The starting design is a 94-residue minibinder that lays helices 1 and 4 against a largely helical site on a kinesin light chain-like protein from Astrocoeniina.

Target sequence: MGDLKKAKHCHERALDVRLEKLGPEHVNVAVSYNNLGLVHQHQGDLKQAKDYHERALDVRLKKLEPEHVDVPSSYNNLGTVHEQLGDLKQAKDCHERALDVRLKKLGPEHVDVPISYNNLGVVHKQLAG

Starting design: SELEEEIREQVEEMIEMIAEIIKGKKGAEEFEEKLREALREADSLKEALEDMLDIIKEIRKELGLIGSRKLNIAFLLVENTKDLAEELEELEDD

Modelled complex:
């Protein structure tokens, strides 16, 4: 009950400070969007979570190299939100993009790779059934 | 600062979240105490959060929670809050 209410407030304040000090296209603003997406996801506010994660991904794609580790993190977060919304085709696409970058940049033995395979497995089960 | 206090309160909230995720598993109370000790013993919020990330990695492995969506959310929030704490020190400009 009231889970993550303090976290939400903190990251809303952080977003305000970052927007004021750094501007709307700074990568740390994307981190704030990502955090708010995670909080809303935990609270079950999936449409708001999707919006925040899309904003984070948009900034990250503009300001970071496509193979930066934060890019697959945003795809993973979006994929999980799409899965929860029932958008299984979009969830699969997001998780495949995250896995592809993780394999190329981190290698098949990195701890994040099994996370991506597990996420794809969950989506494949839901698509099959 | 006011934001630093809010971060500390958020960290306490995240420890409660993690404790609920692992409740009932063997060793859960010991991991919860490790998390609370990390916050209590650290010289800074950044150090506390760094220690918490290591503890969450241990939780994933030892309690079989690598695929846990809730624990992954907790890990990412802790990681990003550590970066926020570090950034705020830089933004406050000495």
């Amino acid at each position: 009950m009231g889970d993550l209410k303090k976290a939400k407030h903190c990251h809303e304040r952080a977003l305000d400070v970052r927007l004021e000090k750094l501007g709307p296209e700074h990568v740390n603003v994307a981190v704030s969007y990502n955090n708010l997406g995670l909080v809303h996801q935990h609270q079950g506010d999936l449409k708001q979570a999707k919006d925040y994660h899309e904003r984070a991904l948009d900034v990250r794609l503009k300001k970071l190299e496509p193979e930066h580790v934060d890019v697959p993190s945003s795809y993973n977060n979006l994929g999980t939100v799409h899965e929860q919304l029932g958008d299984l085709k979009q969830a699969k696409d997001c998780h495949e993009r995250a896995l592809d970058v993780r394999l190329k940049k981190l290698g098949p033995e990195h701890v994040d790779v099994p996370i991506s395979y597990n996420n794809l497995g969950v989506v494949h089960k839901q698509l099959a059934g | 600062s006011e934001l630093e206090e809010e971060i500390r309160e958020q960290v306490e909230e995240m420890i409660e979240m993690i404790a609920e995720i692992i409740k009932g598993k063997k060793g859960a109370e010991e991991f919860e105490e490790k998390l609370r000790e990390a916050l209590r013993e650290a010289d800074s919020l950044k150090e506390a959060l760094e220690d918490m990330l290591d503890i969450i990695k241990e939780i994933r492995k030892e309690l079989g929670l690598i695929g846990s969506r809730k624990l992954n959310i907790a890990f990412l929030l802790v990681e990003n809050t550590k970066d926020l704490a570090e950034e705020l020190e830089e933004l406050e400009d000495d």

On binder helix 1, E6, Q10, E13 and M17 meet the target mainly near its N-terminus. On helix 4, I73, L76 and L77 surround target L38, N80 meets target N35, and R69 and E87 form salt bridges at either end. All structures and outcomes here are computational predictions, assessed at the interface rather than measured. Each step changes the template, the best design so far.

## Step 1: E13D and N72I

Binder E13 hydrogen-bonds to the backbone of target L4 through A7, while binder N72 has no steady partner. What do E13D and N72I do to predicted affinity?

Prediction: They lower it. No reliable pose emerges. Aspartate may be too short to reach that backbone, though the two changes cannot be separated here.

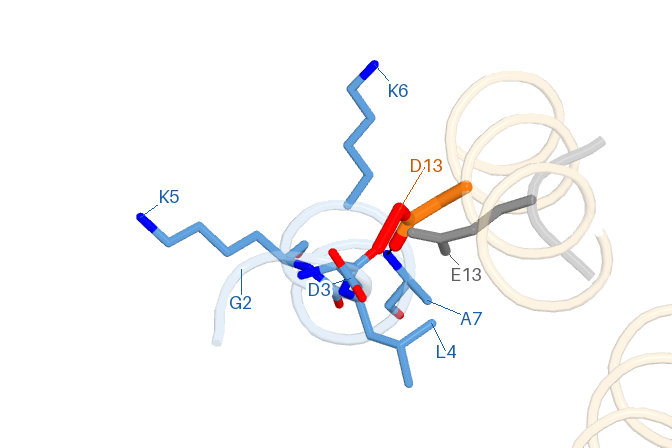
E13D, with the old side chain gray, the new one orange and target G2 through A7 blue. The close-ups each come from a single predicted structure, whose polar contacts are dashed; the text goes by what most predictions agree on, which may be fewer bonds.

## Step 2: N80Q

Binder N80 rests against target V31 and N35, hydrogen-bonding to the latter. Does N80Q hurt or help modelled binding?

Prediction: It hurts. The binder cannot be placed with confidence, perhaps because the longer side chain fits poorly.

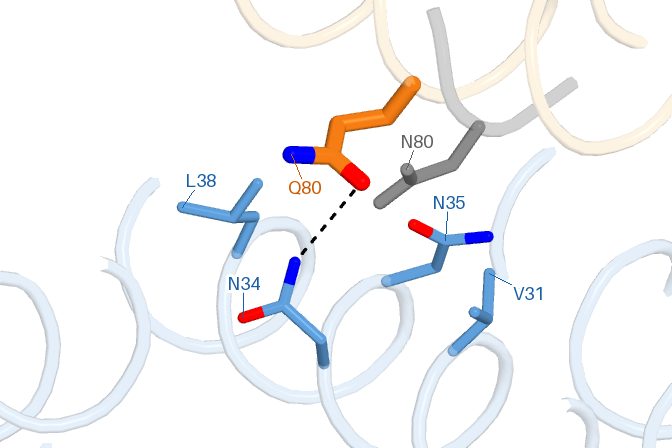
N80Q beside target V31, N34, N35 and L38.

## Step 3: N80D

Binder N80 still sits against target V31 and N35. Is N80D expected to let the binder engage more strongly?

Prediction: Yes, more strongly, and N80D enters the template. D80 touches only target N35 here, which does not explain the gain. Its negative charge may suit nearby target R18.

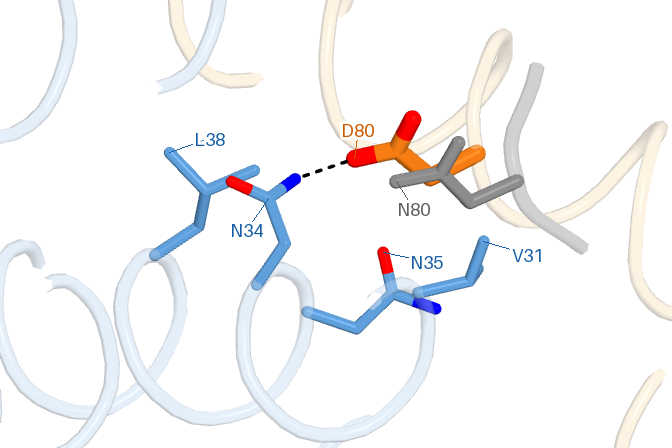
N80D beside target V31, N34, N35 and L38.

## Step 4: L3M

Binder L3 just grazes target R13. Does L3M hurt predicted binding?

Prediction: No, it helps, and L3M is kept. The flexible methionine settles against target R13, plausibly adding a little buried surface.

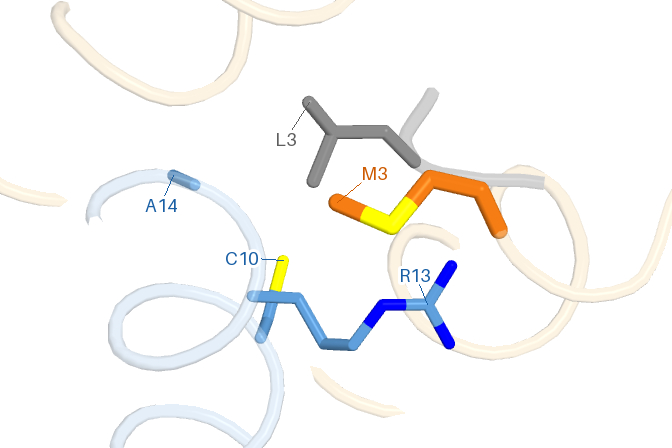
L3M near target C10, R13 and A14.

## Step 5: K70A and L91D

On binder helix 4, K70 makes no lasting contact and L91 leans on target K21. Do K70A and L91D damage the modelled interface?

Prediction: Yes, binding likely suffers greatly. No dependable pose remains. Lost nonpolar contact with target K21 could contribute, but neither change is tested alone.

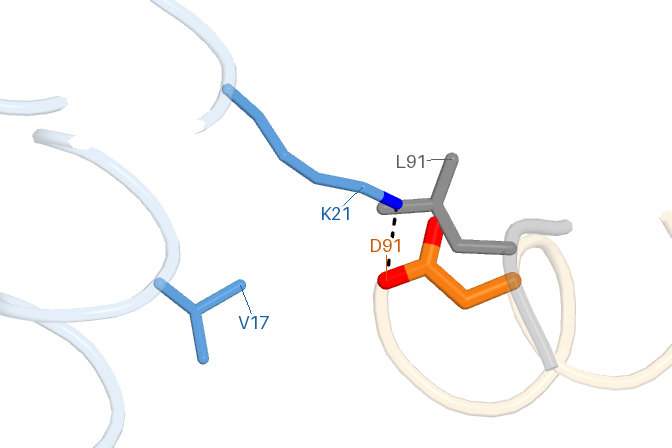
L91D near target V17 and K21.

## Step 6: E13R

Binder E13 bonds to the backbone of target L4 through A7, but lies near the like-charged target D3. True or false: E13R weakens predicted binding.

Prediction: True, it becomes weaker. The pose shifts and the arginine finds no steady partner. The first turn of a helix exposes backbone NH groups, so this target site probably prefers a negative charge.

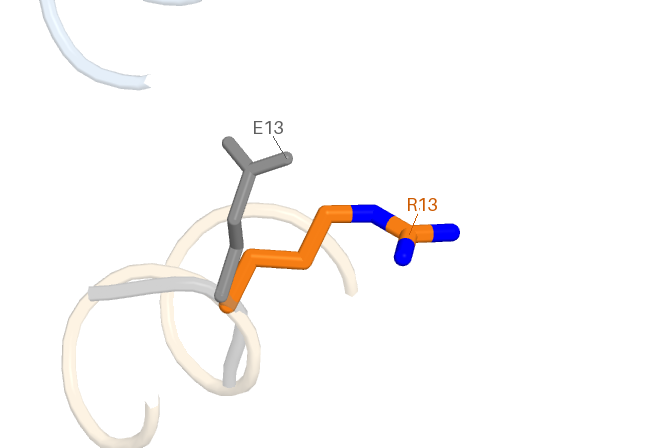
E13R, with the old binder laid onto the new pose and no target residue close enough to draw.

## Step 7: E2D and E87Q

Binder E2 has no regular contact, while binder E87 forms a salt bridge with target R18 and a hydrogen bond with target N28. What do E2D and E87Q do to computed affinity?

Prediction: They lower it sharply. The binder's placement becomes uncertain. Removing the salt bridge is the likelier cause, though E2D cannot be excluded.

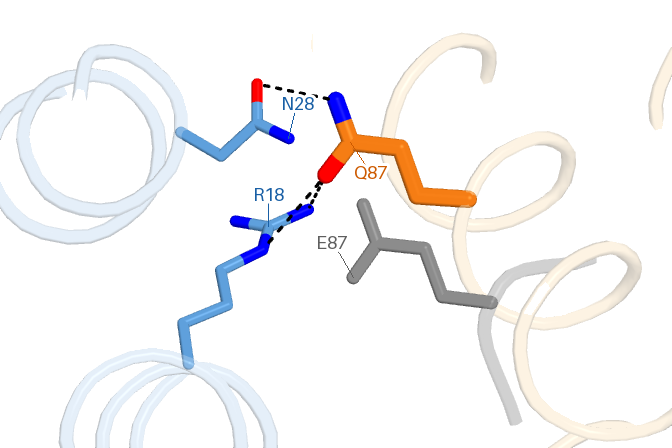
E87Q beside target R18 and N28.

## Step 8: L88M and L91F

Binder L88 lacks a stable contact, and binder L91 touches target K21. Do L88M and L91F hurt or help predicted binding?

Prediction: They hurt. M88 reaches target A14, and F91 covers target V17 and K21. However, binder M3 leaves target R13 and binder R69 leaves target T80, so the new packing may cost fit elsewhere.

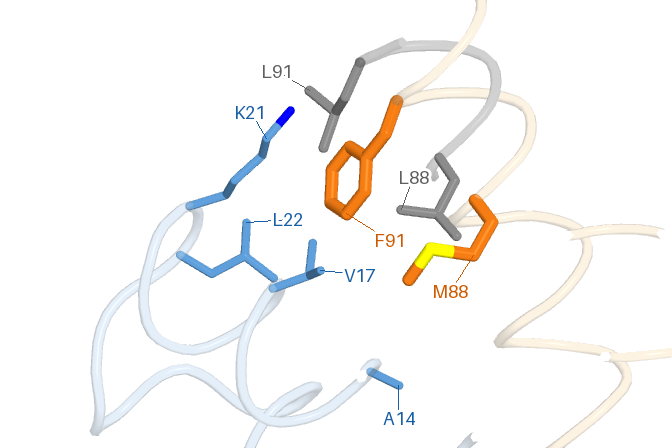
L88M and L91F among target A14, V17, K21 and L22.

## Step 9: D80E

In the current template, binder D80 touches target V31, hydrogen-bonds to target H11 and N35, and pairs with target R18. Will D80E let the modelled binder engage more strongly?

Prediction: No, far less strongly. No trustworthy pose is found. Glutamate keeps the charge but, like glutamine, adds a carbon, suggesting that length is the problem.

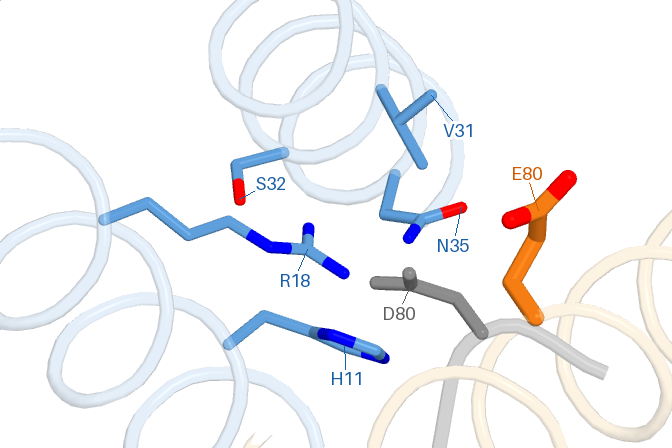
D80E among target H11, R18, V31 and N35.

## Step 10: R69L and L76E

Binder R69 touches target T80, pairs with target E83 and hydrogen-bonds to target N119. Binder L76 rests on target L38. Do R69L and L76E hurt predicted binding?

Prediction: No, it is essentially unchanged, and the template stays. L69 keeps only target T80, while E76 retains target L38 and adds hydrogen bonds to target N34 and N77. These gains may offset the losses, which include binder D80's salt bridge.

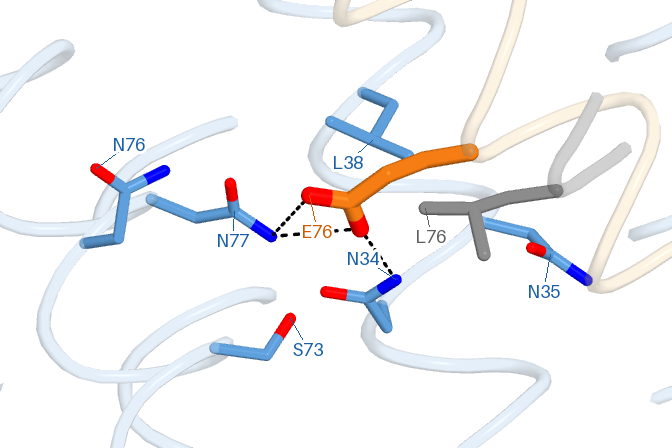
L76E near target N34, L38 and N77.

## Step 11: E13A

Besides its backbone bonds, binder E13 lies against target L4 and K6. Does E13A damage the modelled interface?

Prediction: Yes, binding likely suffers badly. The pose is no longer reliable, probably because a methyl group cannot accept those hydrogen bonds.

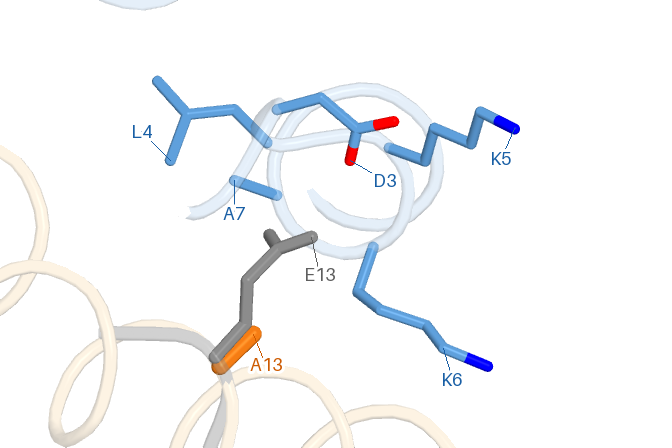
E13A laid onto the earlier design's pose, beside target D3 through A7.

## Step 12: Q10N

Binder Q10 contacts target K6, A7 and C10 and hydrogen-bonds to target H11. True or false: Q10N weakens predicted binding.

Prediction: True, it becomes weaker. N10 keeps only target A7 and C10. Contacts also come and go along both binder helices, so the missing hydrogen bond need not be the cause.

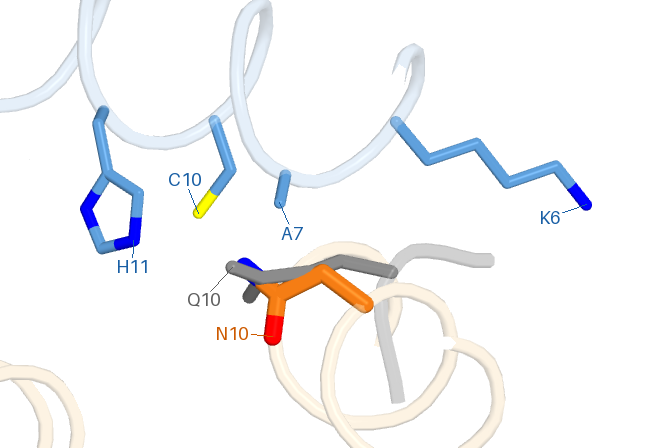
Q10N beside target K6, A7, C10 and H11.

## Step 13: L77M

Binder L77 nestles among target H11, N35 and V39. What does L77M do to predicted affinity?

Prediction: It lowers it greatly. No convincing pose appears. This recess may need leucine's compact, branched shape.

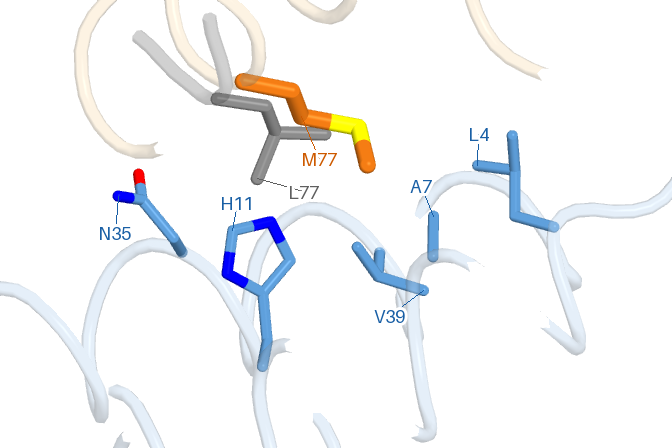
L77M among target L4, A7, H11, N35 and V39.

## Step 14: E13D

Binder E13 still holds the backbone of target L4 through A7. Does E13D alone hurt or help modelled binding?

Prediction: It hurts severely. D13 touches target K6 but makes none of the backbone hydrogen bonds. Charge apparently does not suffice without glutamate's reach.

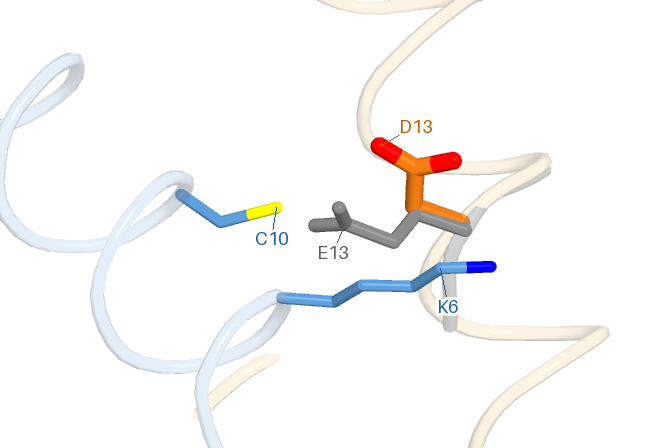
E13D near target K6 and C10, with the old binder laid onto the new pose.

## Step 15: Q10A and L76Q

Binder Q10 meets target K6, A7, C10 and H11, and binder L76 meets target L38. Are Q10A and L76Q expected to let the binder engage more strongly?

Prediction: Yes, more strongly, and both enter the template. A10 touches only target A7, while Q76 keeps target L38 and hydrogen-bonds to target S73 and N77. Binder D80 trades its salt bridge for bonds to target N34 and the N35 backbone, and binder M3 leaves target R13. The new hydrogen bonds may explain the gain, but neither change can take sole credit.

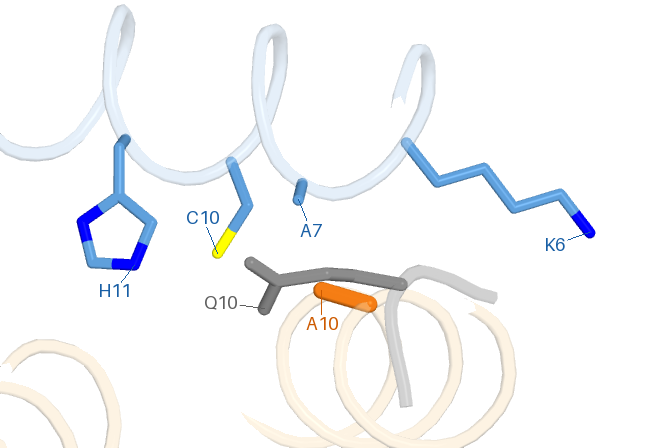
Q10A beside target K6, A7, C10 and H11.

## Step 16: R69M and L91F

Binder R69 contacts target T80, E83 and N119, while binder L91 now has no steady partner. Do R69M and L91F hurt predicted binding?

Prediction: No, it barely shifts, and neither is kept. M69 lies against target T80 and Q84, and F91 makes no consistent contact. Packing may compensate for the arginine's polar bonds.

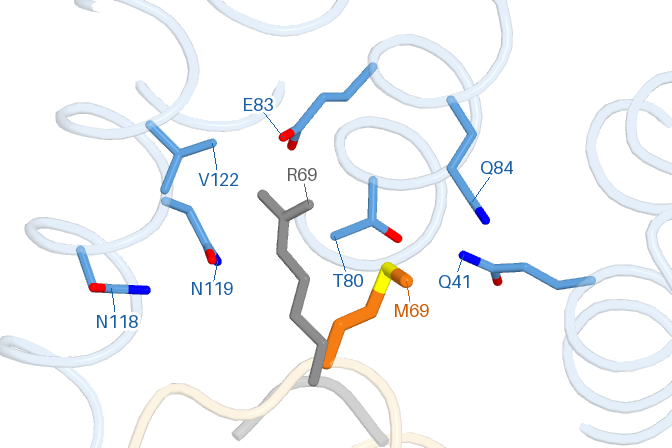
R69M near target T80, E83, Q84 and N119.

## What this target wants

The best design comes from step 15 and carries L3M, Q10A, L76Q and N80D. It has a confidently modelled interface and is predicted to bind far better than the start.

Final design: SEMEEEIREAVEEMIEMIAEIIKGKKGAEEFEEKLREALREADSLKEALEDMLDIIKEIRKELGLIGSRKLNIAFQLVEDTKDLAEELEELEDD

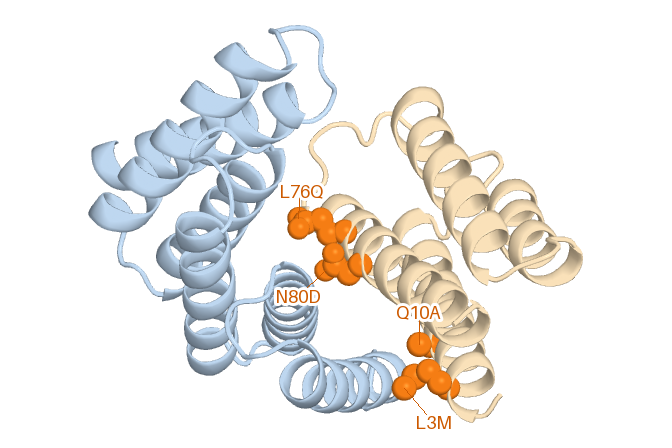
The final complex, with the target pale blue, the binder pale orange and the changed side chains as orange spheres.

On binder helix 1, the predictions favor glutamate at 13, which appears to cap the target's first helix. Methionine is preferred to leucine at 3, although its contact does not persist. Alanine at 10 is favored together with glutamine at 76, which reaches target S73 and N77.

On binder helix 4, they favor leucine at 77, a short, acidic aspartate at 80 beside target N35, and probably glutamate at 87 opposite target R18. Binder position 69 appears to tolerate nonpolar side chains, though only paired changes test this.

The predictions argue against shortening binder E13 or reversing its charge, lengthening residue 80, and placing methionine at 77 or asparagine at 10. They also disfavor K70A with L91D, and L88M with L91F.